Mutating a nanobody against the helical surface of FliT

The surface that this nanobody covered on FliT, a flagellar protein from Aeromonadaceae, was built from helices and mixed leucines and valines with charged side chains. All structures, and every change in binding, came from computation and were not checked by experiment.

Target sequence: MPSHQTENATTQEDIIASYQSLLASSIRMLHKAQDEDWVSLIDEESSYVAQVERLTRLESGIVLEPAQVVRKAELLAQILVQDREIRERLAQRKAELSRLIGQSQRQRQLNRAYSSSSNTP

Starting nanobody, a VHH of 124 residues: QVQLQESGGGLVQAGGSLRLSCTVSGRISDLSEVGWFRQAAGKGREFVAAMTWIDGYAYHTDSVKGRFTISKDSAKNTMYLQMNSLKPEDTAVYYCAHIGSLRIGNPLEGVDNWGQGTQVTVSS

Residues are numbered sequentially along each chain, not by an antibody scheme, and all mutations are in the binder. In the starting model, binder D30 and E33 in CDR1 formed salt bridges with target K72 and R87, respectively, while binder L31 lay against target V52 and L76. In CDR2, D55 and Y57 met target R84, and binder Y59 rested on target R87. CDR3 reached target E45, V49, D83 and L90.

I54E/D55R/Y57A likely made the nanobody a far looser binder than the starting design. The variant could not be placed reliably on FliT, so any explanation rested on the old contacts. The mutations put an acid near target L76 and L80, turned the salt-bridge partner of target R84 positive, and removed the ring that lay against that arginine. Any of these could have hurt.

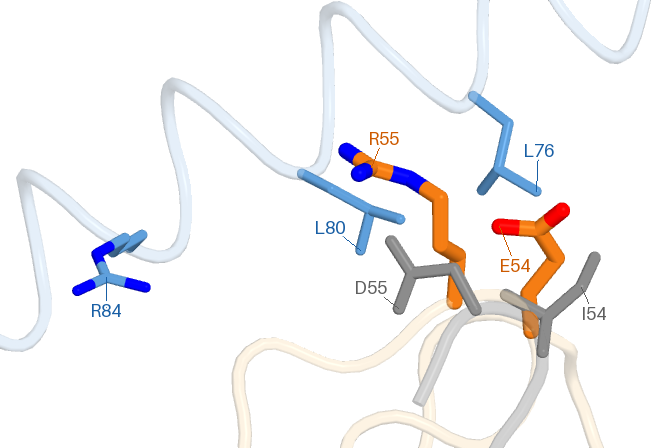
I54E and D55R are shown near target L76, L80 and R84, with old side chains gray, new ones orange and target residues blue. The close-ups each come from a single predicted structure, whose polar contacts are dashed; the text counts only contacts that most of the models share.

With L31I/T52R/Y57R, predicted binding got far worse than at the start, and again no trustworthy complex emerged. Binder T52 had grazed target L80 and R84, and binder Y57 had leaned on R84, so two arginines here may have been repelled. L31I also reshaped a hydrophobic contact with target V52 and L76.

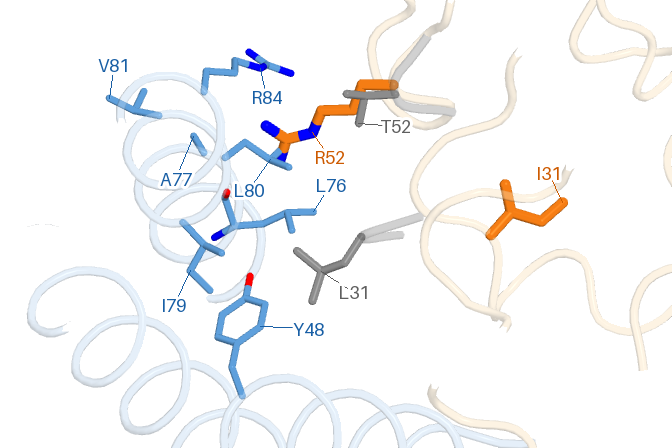
L31I and T52R are shown among target residues including L76, L80 and R84.

The I54F/R103F variant, also built from the starting design, was predicted to be the stronger binder. Where binder I54 had only brushed target L76 and L80, the larger phenylalanine settled against both and against target A73, a plausible match for this nonpolar patch. Binder F103 traded the arginine's packing on target V49 for glancing contacts, and binder L31 gained target L55. Neither mutation could be credited alone, and both were carried forward.

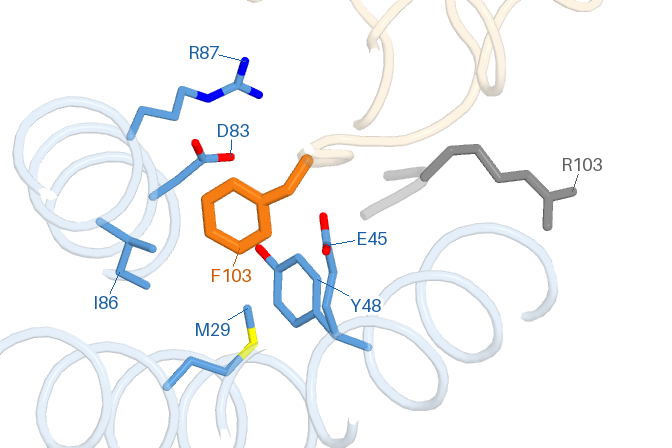
R103F is shown with target M29, E45, Y48, D83, I86 and R87.

When F54I/Y57R was introduced into this new best design, the predicted complex was far weaker, with no dependable binding geometry. The pair withdrew the ring from target A73, L76 and L80 and again put a positive charge at the position facing target R84. Since isoleucine had supported a defined complex at the start, Y57R was the likelier cause of the collapse.

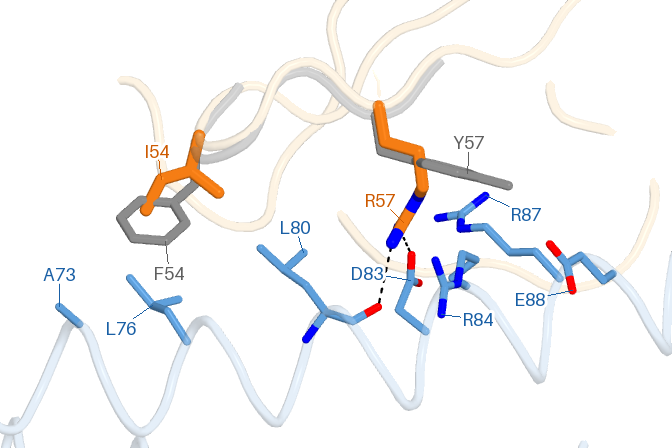
Y57R and F54I are shown with target residues including A73, L76, L80 and R84.

Modelling suggested that T52R/F54L greatly hindered recognition of FliT compared with the best design so far. Binder R52 kept contact with target L80 and gained a salt bridge to target D83, but also came close to the positive target R87. Binder L54 reached only target L76, giving up A73 and L80. Repulsion and lost packing may together have outweighed the new ion pair.

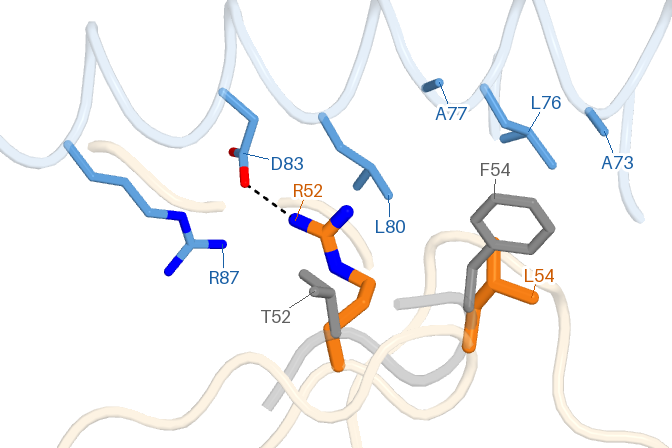
T52R and F54L are shown with target A73, L76, A77, L80, D83 and R87.

Following L31I/E33S/Y57R, the complex was expected to be far less stable than that of the best design so far, and its arrangement could not be determined. Binder L31 had nestled against target Y19, V52 and L55, and binder E33 had paired with target R87, a salt bridge that serine cannot make. With Y57R present again, the separate costs remained unknown.

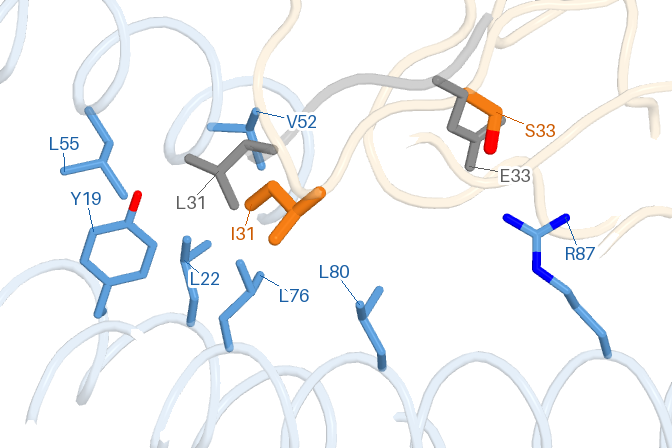
L31I and E33S are shown with target residues including Y19, V52, L55 and R87.

G100K/L102Y likely made the binder looser than the best design so far. Binder K100 added a salt bridge to target E53, while the tyrosine at binder position 102 left the leucine's partners, target Y48 and L80, for D83 and R87. Binder I104 also lost its backbone hydrogen bond to target E45, hinting that the larger side chains had disturbed CDR3.

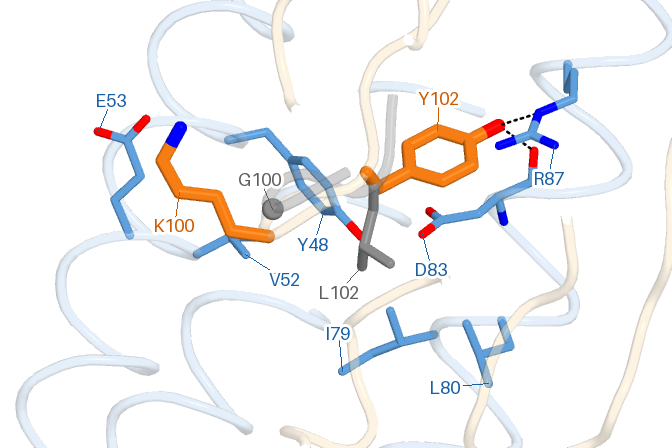
L102Y and G100K are shown with target residues including Y48, E53, L80, D83 and R87.

As for G105L, predicted binding got better than that of the best design so far. The glycine had offered a backbone hydrogen bond to target K94. Leucine instead lay against target I42, E45 and L90 and made a backbone hydrogen bond to E45. The gain belonged to this single mutation, probably because it covered nonpolar surface that glycine could not. It was kept alongside I54F/R103F.

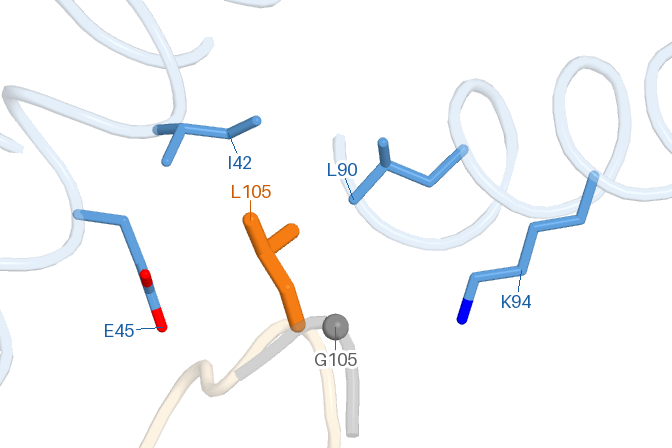
G105L is shown with target I42, E45, L90 and K94.

The L31G/F54M variant was built from that design and was computed to be the weaker binder. Glycine gave up the packing against target Y19, V52 and L55, and neighbouring binder D30 lost its salt bridge to target K72. Methionine held target A73 and L80 but not L76. Both mutations thinned hydrophobic contact, and glycine may also have loosened CDR1.

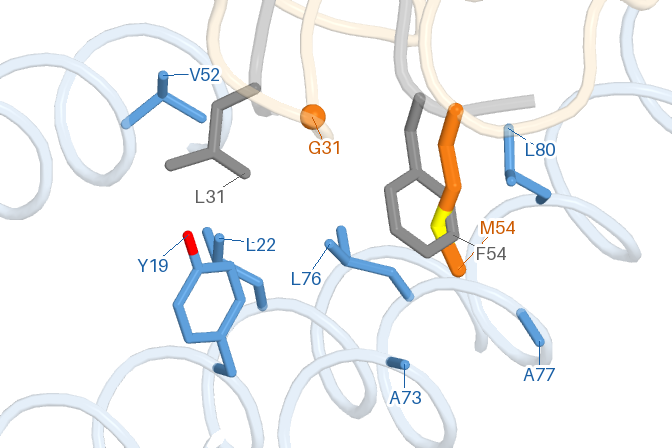
F54M and L31G are shown with target residues including Y19, V52, A73, L76 and L80.

When V34M/F103H/L108E was introduced into the best design so far, the modelled complex was tighter. Binder F103 had by then come to lie against target M29, Y48, D83 and I86, whereas histidine met target V49 and made a backbone hydrogen bond with target R87. Binder Y57 gained a hydrogen bond to target E88, though binder L105 lost its own to target E45. Binder positions 34 and 108 had no lasting target contact before or after, so F103H was the most direct explanation, but indirect effects were possible. All three were carried forward.

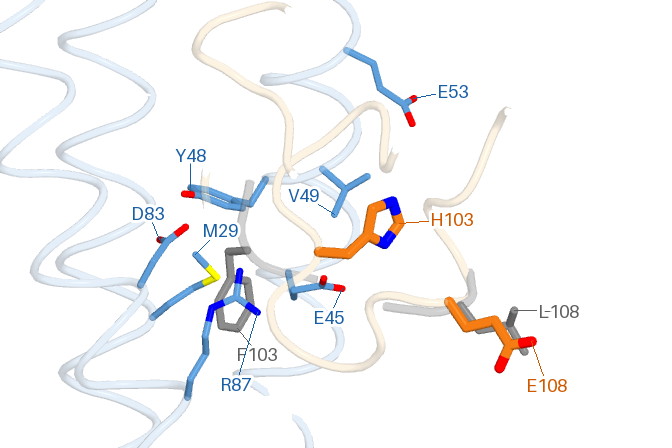
F103H and L108E are shown with target residues including M29, Y48, V49, D83 and R87.

The model suggested that G100S/L102F had little effect on recognition relative to this new best design. Binder F102 kept target Y48, V52 and L80 and added L76, while binder S100 only skimmed target E53. The hydrogen bonds from binder Y57 and H103 disappeared, perhaps cancelling the extra packing. The pair was not kept.

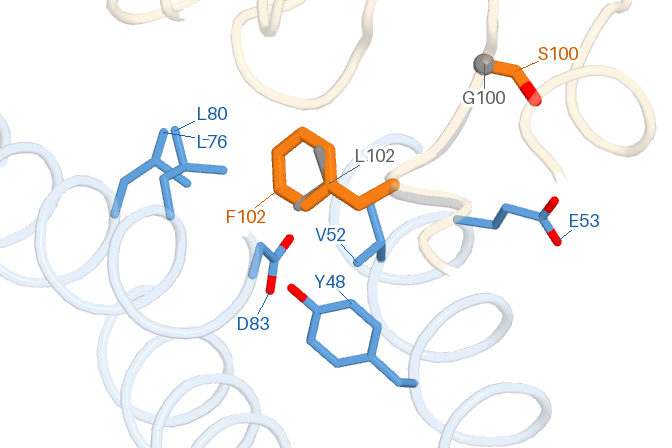
L102F and G100S are shown with target Y48, V52, E53, L76, L80 and D83.

Following L102Y alone, the complex was predicted to be about as stable as that of the best design so far, which stayed unchanged. Tyrosine left target Y48, V52 and L80 for R87. Binder Y57 and Y59 lost hydrogen bonds, but Y59 and binder I104 gained packing. This pointed to G100K as the liability in G100K/L102Y, although the two designs had different backgrounds.

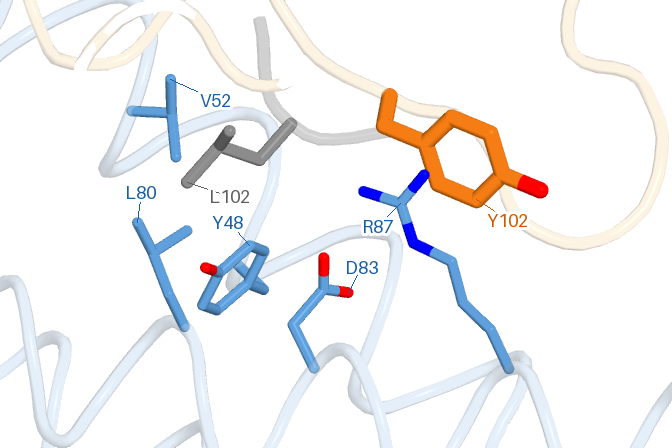
L102Y is shown with target Y48, V52, L80, D83 and R87.

S101I likely gave a looser binder than the best design so far. The serine had hydrogen-bonded to the backbone of target V49. Isoleucine replaced that bond with packing against target V49, V52 and E53, while binder L102 lost target L80 and binder H103 lost its bond to target R87. A small polar residue apparently seated this loop better than a bulky, branched one.

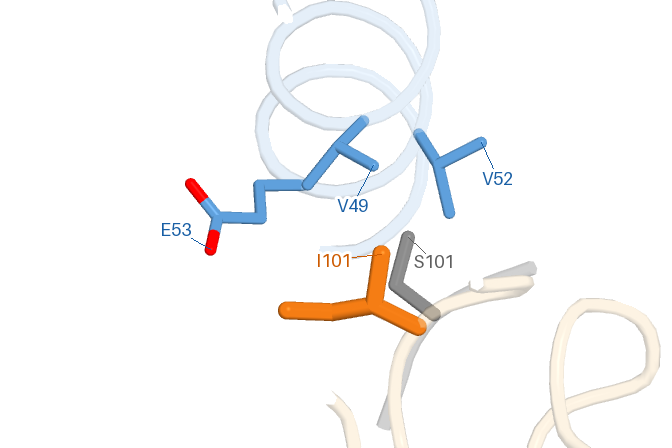
S101I is shown with target V49, V52 and E53.

In the case of L31I/S101R/I104T, computed binding got far worse than that of the best design so far. Binder I104 had fitted against target M29, Y48, D83 and I86, with a backbone hydrogen bond to target E45, and threonine made only faint contact with E45 and L90. Binder R101 lost the serine's hydrogen bond. Binder I31 kept target V52 but exchanged Y19, L55 and T56 for L76. With three contact sites altered together, the blame could not be divided.

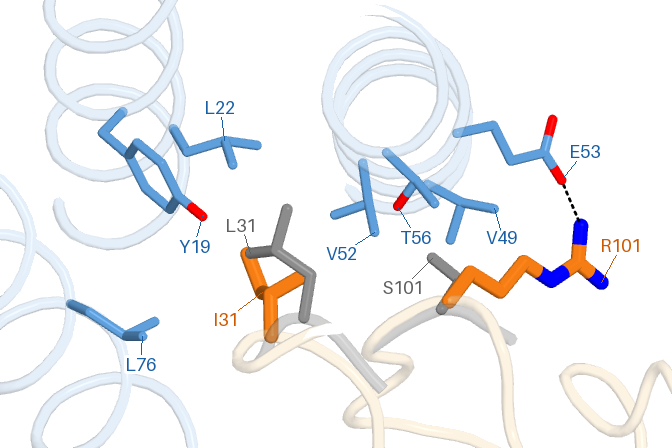
L31I and S101R are shown with target residues including Y19, V49, V52, T56 and L76.

The F54R/I104R variant, made from the best design so far, was predicted to be a much weaker binder. Binder R104 formed salt bridges with target E45 and D83 but no longer lay against M29 or I86, and binder R54 lost target A73 and A77. The new ion pairs probably could not repay the lost packing and the cost of stripping water from charged groups.

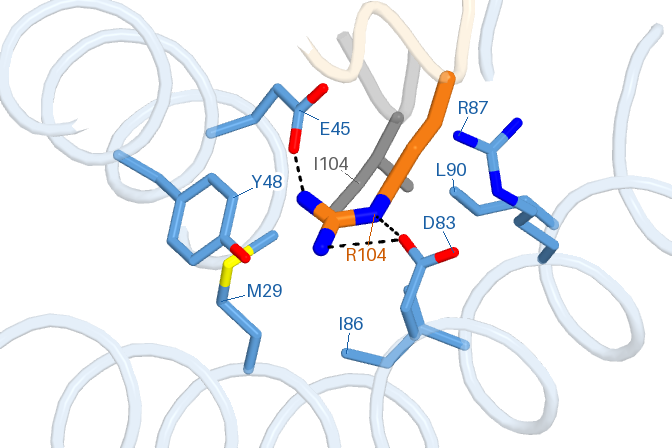
I104R is shown with target residues including M29, E45, Y48, D83 and I86.

When L31P/G100N was introduced, the predicted complex was far weaker than that of the best design so far. Proline touched target L76 in place of the leucine's partners, target Y19, V52, L55 and T56, and may have distorted CDR1. Binder position 100 made no persistent contact as either residue. Proline was thus the likelier cause, though binder H103 and I104 in CDR3 also lost contacts.

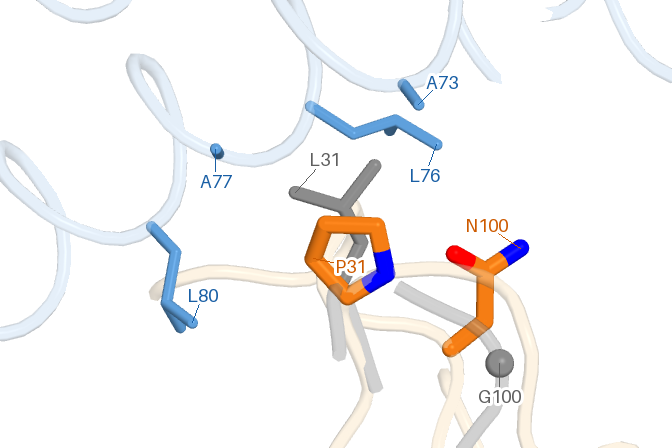
L31P and G100N are shown with target A73, L76, A77 and L80.

Modelling suggested that D30Q left recognition much as it was in the best design so far. The salt bridge with target K72 became a hydrogen bond to the same lysine, so a neutral polar partner appeared sufficient there. The mutation was not kept.

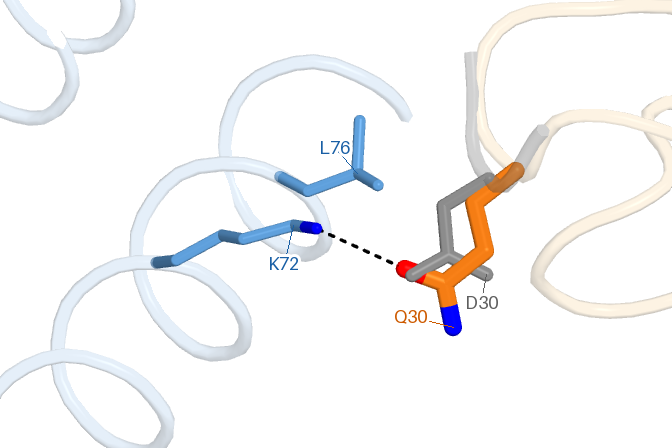
D30Q is shown with target K72 and L76.

Following Y59V, the modelled complex was less stable than that of the best design so far. The tyrosine had both rested against target R87 and hydrogen-bonded to it, while valine, presumably too short, made no stable contact. Nearby binder Y57 also lost its hydrogen bond to target E88.

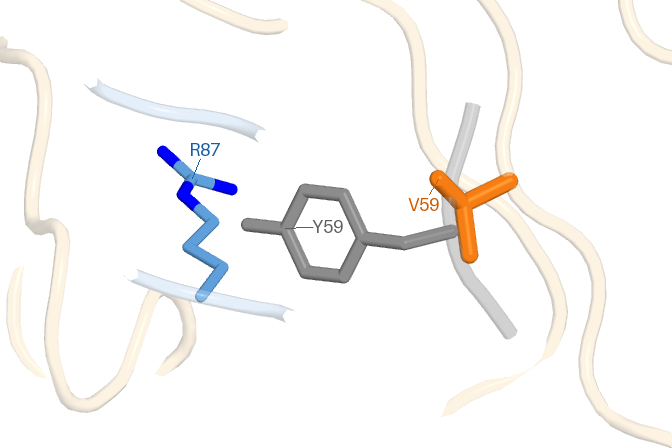
Y59V is shown with target R87.

The best design overall carried V34M/I54F/R103H/G105L/L108E. It was predicted to bind far better than the starting nanobody, and its interface was modelled with confidence.

Final sequence: QVQLQESGGGLVQAGGSLRLSCTVSGRISDLSEMGWFRQAAGKGREFVAAMTWFDGYAYHTDSVKGRFTISKDSAKNTMYLQMNSLKPEDTAVYYCAHIGSLHILNPEEGVDNWGQGTQVTVSS

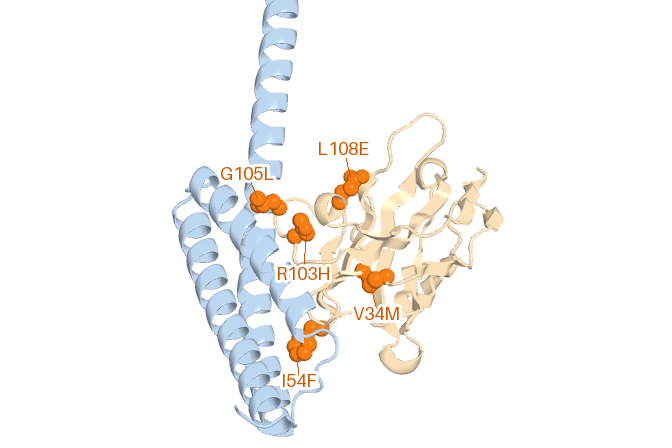
The whole final complex is shown with the target pale blue, the binder pale orange and the side chains that differ from the start as orange spheres.

The predictions favored hydrophobic side chains from all three binder loops. These were L31 against target Y19, V52, L55 and T56; binder F54 across target A73, L76, A77 and L80; binder I104 against target M29, Y48, D83 and I86; and binder L105 against target I42, E45 and L90. Only the benefit of L105 was isolated, but every design that replaced L31, F54 or I104 fared worse, always with other mutations present. Binder position 102 was more forgiving, with leucine, phenylalanine and tyrosine faring similarly in the final background.

Around these residues, the predictions favored well-placed polar groups: a small hydrogen-bonding serine at binder position 101, a tyrosine at 57 for target R84 and E88, and binder Y59, E33 and H103 around target R87. Either aspartate or glutamine at binder position 30 served target K72. The predictions argued against shortening binder Y59, adding bulk at 101, and replacing Y57, a change shared by every design that could not be placed on FliT. They also argued against adding positive residues at the interface: every design that did so fared worse, even when it gained a salt bridge.